# Substitutions in a minibinder for a Mucilaginibacter protein

The target is a secretion system C-terminal sorting domain-containing protein from Mucilaginibacter.

Target sequence: MKNSIKLAALLMLATTGVFAATPAKTTEPAKDEITVQSSAKNLLVGVSIQKETAGRAYVTFYDNNHNQVMTDFLPKNASVEKVYNLAELPYGTYTMAVASNKQVITKQIQVYKEFGKKTYVFLQ

Starting binder: DDDDYDEFFFEVDGLTIKAVVKDGEYYYAKIDPNGIYSAFQSKLDAKSEAEARRKVEERLAAQ

In silico complex, binder last:
């Protein structure tokens, strides 16, 4: 029940550092817009959903066996900006699915060790 | 219909827990003071709100 998330806006300024935006599906009509941003140095991934229509929204991470290892259900009636911390994910490959109504983005993520430090990369 | 879910929040050790029940299945995420979400194995083997809360508490105590 903390509203500080919007306030923290997560310092969209300070903590966005090395976020790299990926293109959403091509949508020009009044469709929801999904943006996924990486910040691998901090093991963070940002998700932004600009909603045009009320309806279901969620973020799910799957492992290689298609088990849901993380699911976050999102408000049906509000645009959101969320940041997820991947530090607890074991090394391996994952699929992140972000859905808002009929719009879906999937990203394949590899969590690995580089220079002694856990990090990740988007593979697709 | 299958979009519907209920959510409830509680605190464990300074973290805010967002718990969700959808189609009789319980899930959780941890929200730190900066509003950053995390959880691994977020699905809970639980059949009630009380059981879900207890399982989250057990998982966090084991970390």
């Amino acid at each position: 029940m903390k509203n500080s998330i919007k306030l923290a806006a997560l310092l969209m300024l300070a903590t966005t550092g090395v976020f790299a935006a990926t293109p959403a599906k091509t949508t020009e009509p009044a469709k929801d817009e999904i943006t996924v941003q990486s910040s691998a140095k901090n093991l963070l991934v940002g998700v932004s959903i600009q909603k045009e229509t009320a309806g279901r929204a969620y973020v799910t991470f799957y492992d290689n066996n298609h088990n849901q290892v993380m699911t976050d259900f999102l408000p049906k009636n509000a645009s959101v900006e969320k940041v997820y911390n991947l530090a607890e994910l074991p090394y391996g490959t994952y699929t992140m699915a972000v859905a808002s109504n009929k719009q879906v983005i999937t990203k394949q993520i590899q969590v690995y060790k580089e220079f002694g430090k856990k990090t990740y990369v988007f593979l697709q | 219909d299958d979009d519907d879910y209920d959510e409830f929040f509680f605190e464990v050790d300074g973290l805010t827990i967002k718990a969700v029940v959808k189609d009789g299945e319980y899930y959780y995420a941890k929200i730190d003071p900066n509003g950053i979400y995390s959880a691994f194995q977020s699905k809970l083997d639980a059949k009630s709100e009380a059981e879900a809360r207890r399982k989250v508490e057990e998982r966090l105590a084991a970390q």

All structures and binding changes here are computed predictions, not experimental observations.

Step 1. How do the binder substitutions D2E, A29F and F40W affect binding? Result: Favourably; predicted binding improves. Phe29 packs against target Met70 and Asp72, plausibly filling space that alanine left empty. Trp40 keeps phenylalanine's contacts with target Val69, Glu88, Leu89 and Pro90 but loses a backbone hydrogen bond to Glu88. Position 2 has no steady contact either way. The pose also shifts, so credit cannot be divided. All three carry forward.

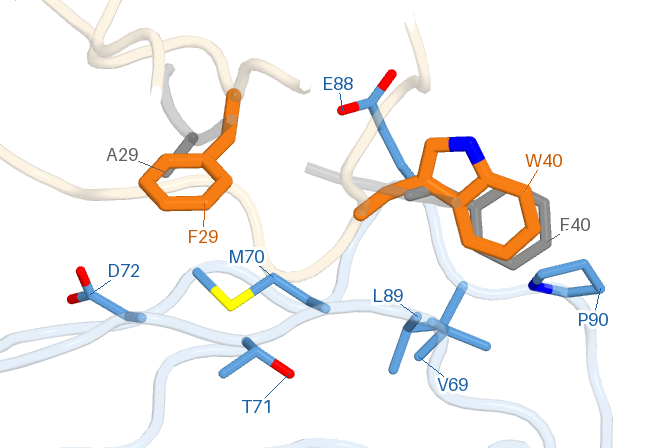
F40W and A29F near target Val69, Met70, Asp72 and Glu88 to Pro90, with old side chains gray, new ones orange and target residues blue. These views use one predicted model apiece and draw its polar contacts as dashes; some don't hold up in repeat predictions, and the text doesn't count them.

Step 2. Is a variant with E7D and D13N worth synthesizing for tighter binding? Result: Likely yes; it is predicted to outperform the best design so far. Neither position touches the target steadily before or after, so contacts do not explain the gain. Both substitutions are kept.

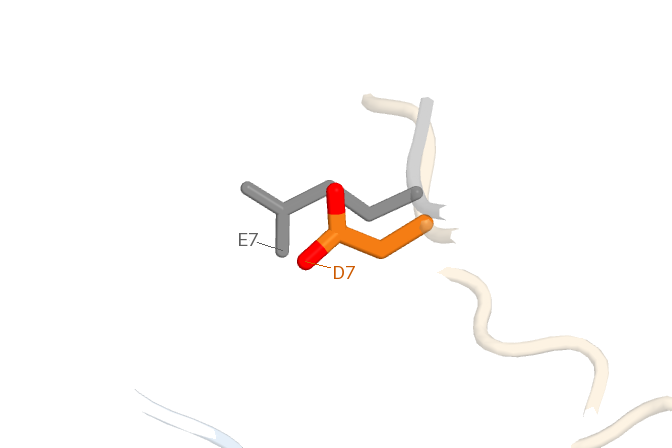
E7D, with no target residue close enough to draw.

Step 3. Do K22E and I36P reduce affinity? Result: Yes, predicted affinity falls sharply, and the complex cannot be modelled reliably. Binder Lys22 lay against target Phe73, and Ile36 against target Leu44, Val83, Tyr84 and Asn85. Proline suits strands poorly and may disturb this one, though the charge reversal could also matter. Neither is kept.

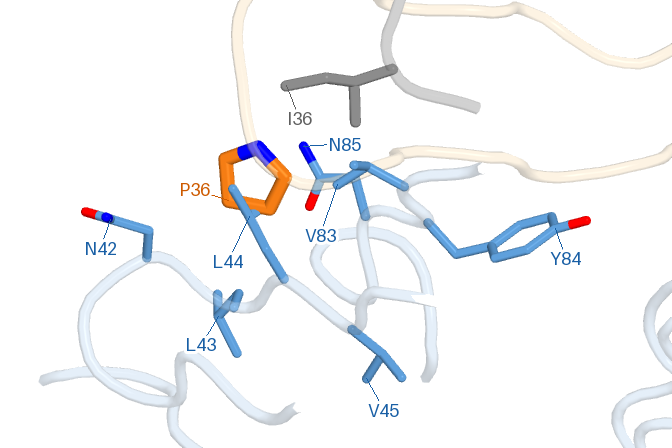
I36P near target Leu44, Val83, Tyr84 and Asn85.

Step 4. With E2D, F29N and W40F, is binding increased, decreased or unchanged? Result: Greatly decreased, in the prediction. Asn29 only grazes target Met70, replacing phenylalanine's packing on Met70 and Asp72. Phe40 holds target Glu88 and Leu89 but loses Val69 and Pro90, while position 2 loses only glancing contacts. Reduced nonpolar coverage is a plausible cause. The variant is dropped.

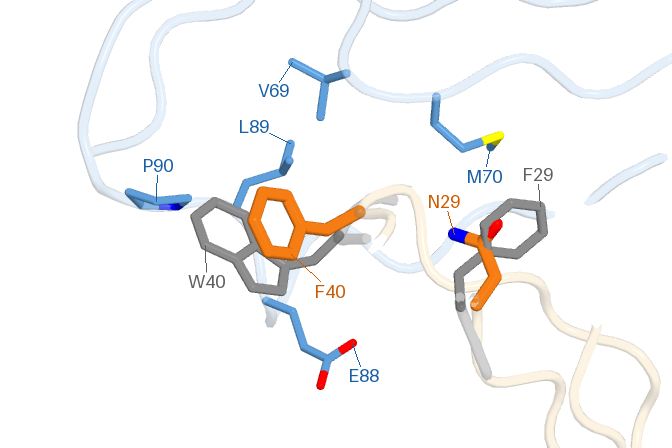
W40F and F29N near target Val69, Met70 and Glu88 to Pro90.

Step 5. In what direction, if any, do E2R and A39G move binding? Result: Steeply downward, according to the model. Binder Ala39 packed on target Phe61 and made a backbone hydrogen bond with Asn85. Glycine loses both, perhaps because it lacks the methyl group and loosens the loop. Arg2 finds no steady partner. Both are discarded.

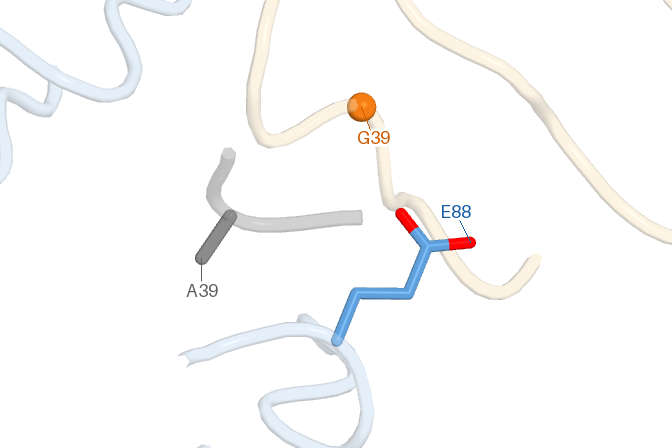
A39G near target Glu88.

Step 6. What is the effect of K18N and Y27T? Result: Neutral; predicted binding is about the same. Binder Lys18's salt bridge to target Asp72 disappears, as do the hydrogen bonds from Lys18 and Tyr27 to the backbone of target Phe73 and Thr71. These bonds may contribute little, or their loss may be offset by removing Lys18's charge from beside target Lys82. The best design so far stands.

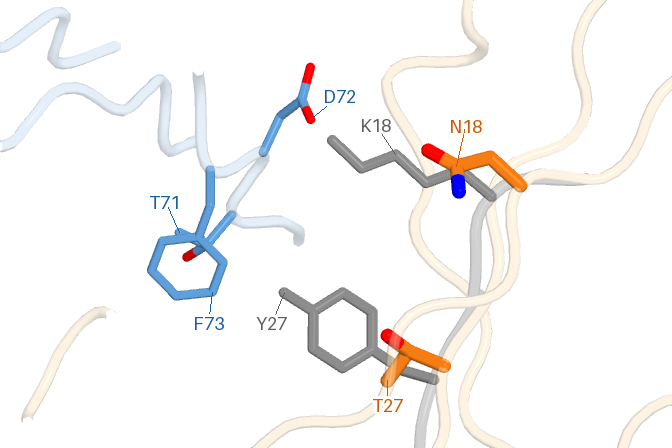
K18N and Y27T near target Thr71, Asp72 and Phe73.

Step 7. Would K22E with A39Y be worth making for tighter binding? Result: No; it is predicted to bind far worse, with no dependable placement on the target. Tyrosine may be too large for alanine's spot against target Phe61. However, K22E also appeared in step 3 and could contribute to both losses. Neither is retained.

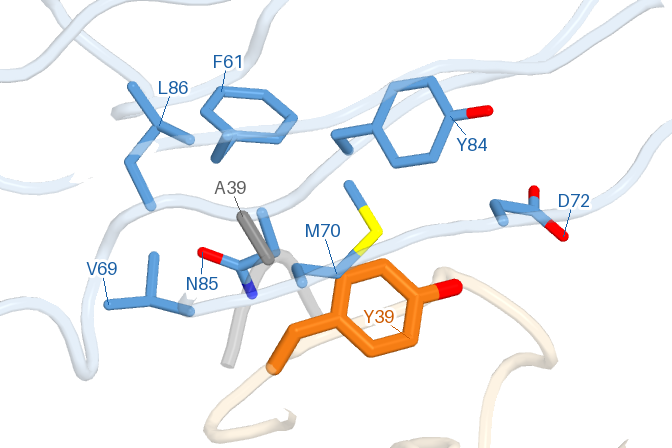
A39Y near target Phe61, Met70 and Asn85.

Step 8. Do A39N and W40I lower affinity? Result: Yes, computed affinity drops greatly, and the binding arrangement becomes uncertain. Asparagine would bring a polar group toward target Phe61, while isoleucine probably cannot span target Val69, Leu89 and Pro90 as tryptophan did. The pair is rejected.

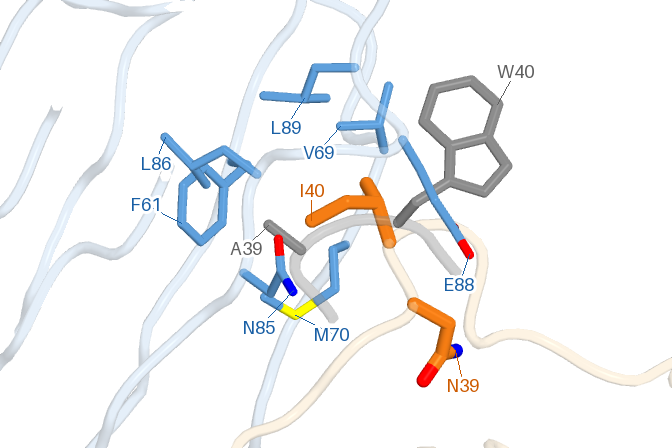
W40I and A39N near target Phe61, Val69, Asn85 and Leu89.

Step 9. Do K22H, F29W and Y37L leave binding increased, decreased or unchanged? Result: Much decreased, as modelled, with no reliable complex. Binder Lys22 touched target Phe73, and Phe29 touched Met70 and Asp72. Binder Tyr37 packed on target Asp72, Lys82 and Tyr84, and its backbone paired with Val83 and Asn85. Tryptophan might crowd its site, or leucine support the strand less well. None is kept.

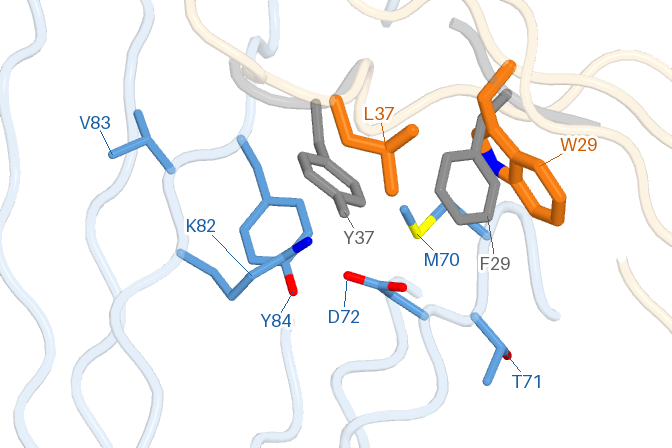
Y37L and F29W near target Met70, Asp72, Lys82 and Tyr84.

Step 10. Which way do F29L, I36V and A39P move binding? Result: Far downward in the prediction, which cannot place the binder with confidence. Leucine and valine shrink side chains that packed on target Met70 and Leu44, respectively. Proline lacks an amide hydrogen and may break Ala39's backbone pairing with target Asn85. All three are set aside.

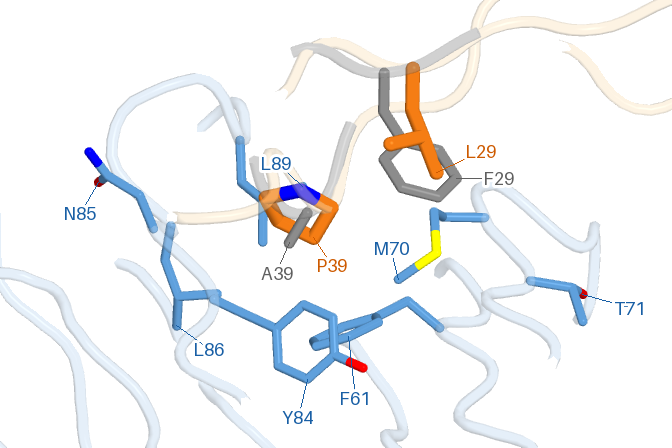
A39P and F29L near target Phe61, Met70 and Asn85.

Step 11. How do E2Q and V20I affect binding? Result: Unfavourably; predicted binding suffers. Gln2 brushes target Arg56 much as glutamate did, and Ile20 packs on target Phe73 as valine did. Binder Tyr27 loses its hydrogen bond to target Thr71, but step 6 tolerated that, so the contacts offer no clear explanation. Neither carries forward.

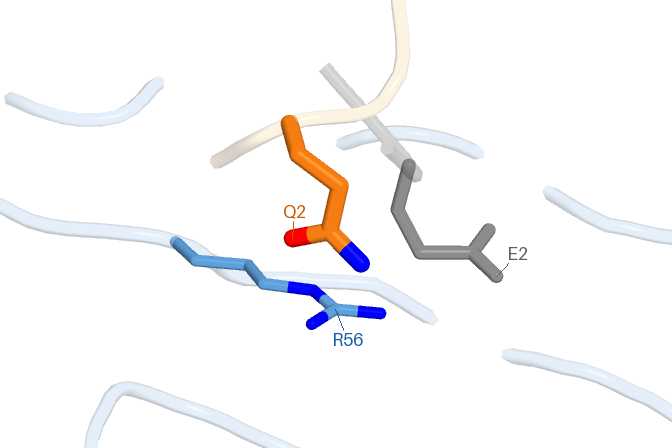
E2Q near target Arg56.

Step 12. Is a variant with K30R, Y37F and Q41V worth synthesizing? Result: No; much weaker binding is predicted, and its position is uncertain. Arginine keeps the charge that paired with target Glu88 but changes its geometry. Phenylalanine lacks the hydroxyl available to bond with target Lys82. Valine cannot offer a side-chain hydrogen bond to target Thr71, as glutamine can. Any could contribute, and none is kept.

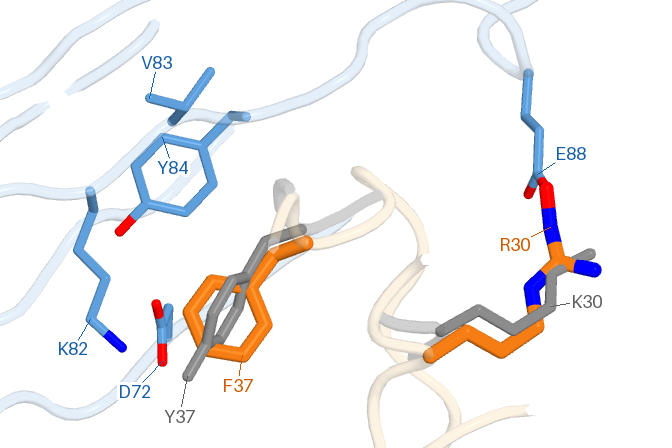
Y37F and K30R near target Asp72, Lys82, Tyr84 and Glu88.

Step 13. Do E2D and Y37I reduce affinity? Result: No, predicted affinity increases. Ile37 gives up tyrosine's contact with target Asp72 and hydrogen bond to Lys82, but still packs on Lys82 and Tyr84 and pairs with the backbone of Val83 and Asn85. Its beta-branched side chain favours strands, which may steady that pairing. Asp2 makes no steady contact, though its effect is not isolated. Both carry forward.

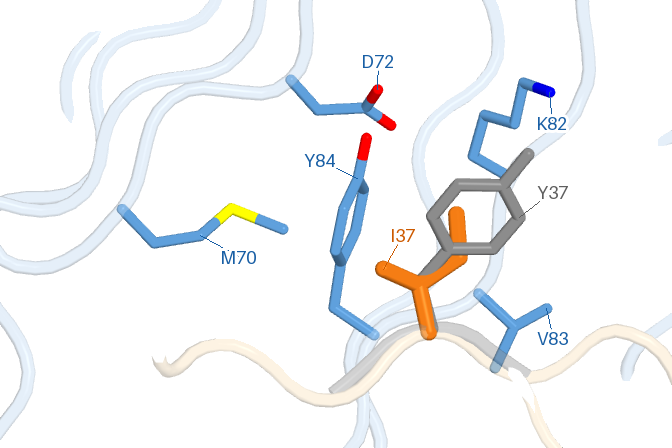
Y37I near target Asp72, Lys82, Val83 and Tyr84.

Step 14. With K18R, I37F and Q41E, is binding increased, decreased or unchanged? Result: Strongly decreased in the model, which yields no trustworthy arrangement. Phenylalanine may fit against target Lys82 and Tyr84 less well than isoleucine. Arg18 would be bulkier beside target Asp72, and Glu41 would put a charge where glutamine packed on target Val69 and Met70. The variant is dropped.

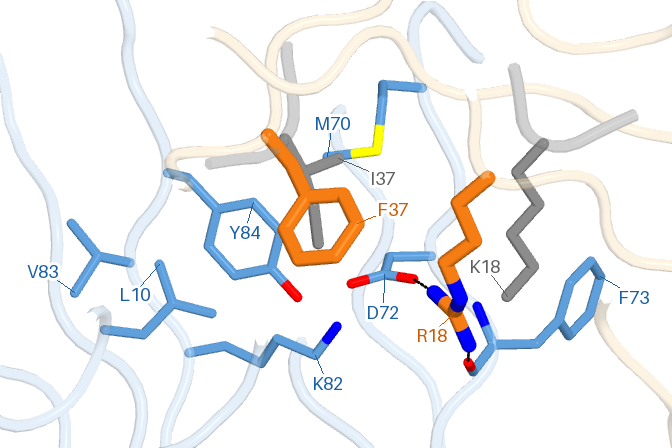
I37F and K18R near target Asp72, Phe73, Lys82 and Tyr84.

Step 15. In what direction do D2W, Y5I and A39F move binding? Result: Sharply downward, as computed, with the binder's placement unresolved. Position 2 had no steady contact, while Y5I removes a ring that packed on target Phe73. Phe39, like tyrosine earlier, may overfill the space beside target Phe61. None is retained.

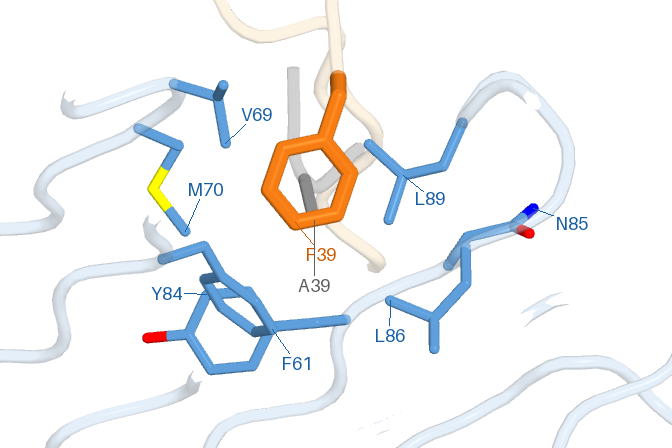
A39F near target Phe61, Met70 and Asn85.

Step 16. What is the effect of F29T and N34S? Result: Unfavourable; predicted binding weakens. Thr29 still touches target Asp72 but loses Met70, and position 34 has no steady contact either way. Binder Ala39 also loses target Phe61, while binder Asp4 gains a salt bridge to target Lys76. Lost nonpolar packing plausibly outweighs the gains. Neither is kept.

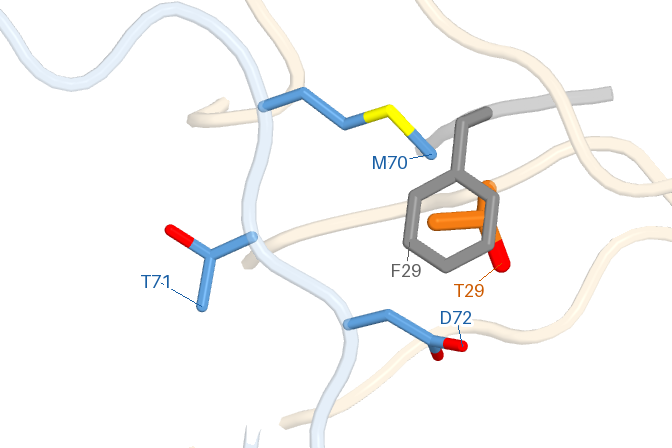
F29T near target Met70, Thr71 and Asp72.

The best design overall comes from step 13. It differs from the start by E7D, D13N, A29F, Y37I and F40W, has a confidently modelled interface, and is predicted to bind far better.

Final binder: DDDDYDDFFFEVNGLTIKAVVKDGEYYYFKIDPNGIISAWQSKLDAKSEAEARRKVEERLAAQ

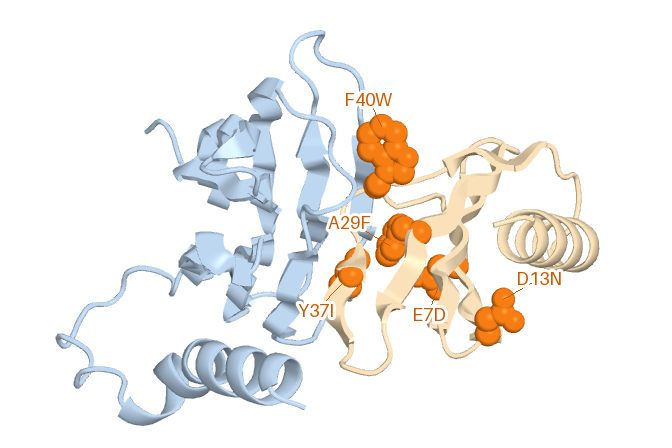
The final complex, with the target pale blue, the binder pale orange and side chains that differ from the start as orange spheres.

What does this target want from a binder? Substitutions always came in groups, so preferences at single positions are inferences. The predictions favour backbone pairing with target Val83 and Asn85, flanked by nonpolar packing. On the binder, that means isoleucine at 36 against target Leu44 and Val83, and isoleucine at 37 against target Lys82 and Tyr84. They also favour a small alanine at 39 against target Phe61, a broad tryptophan at 40 across target Val69, Leu89 and Pro90, and phenylalanine at 29 over target Met70.

Around this core, the favoured design keeps binder Gln41 along target Val69 to Thr71, Lys30 paired with target Glu88, and Tyr5, Val20 and Lys22 on target Phe73. The polar bonds of binder Lys18 and Tyr27 appear dispensable together. The predictions argue against proline at 36 or 39, glycine or larger residues at 39, smaller side chains at 29 or 40, and glutamate at 22.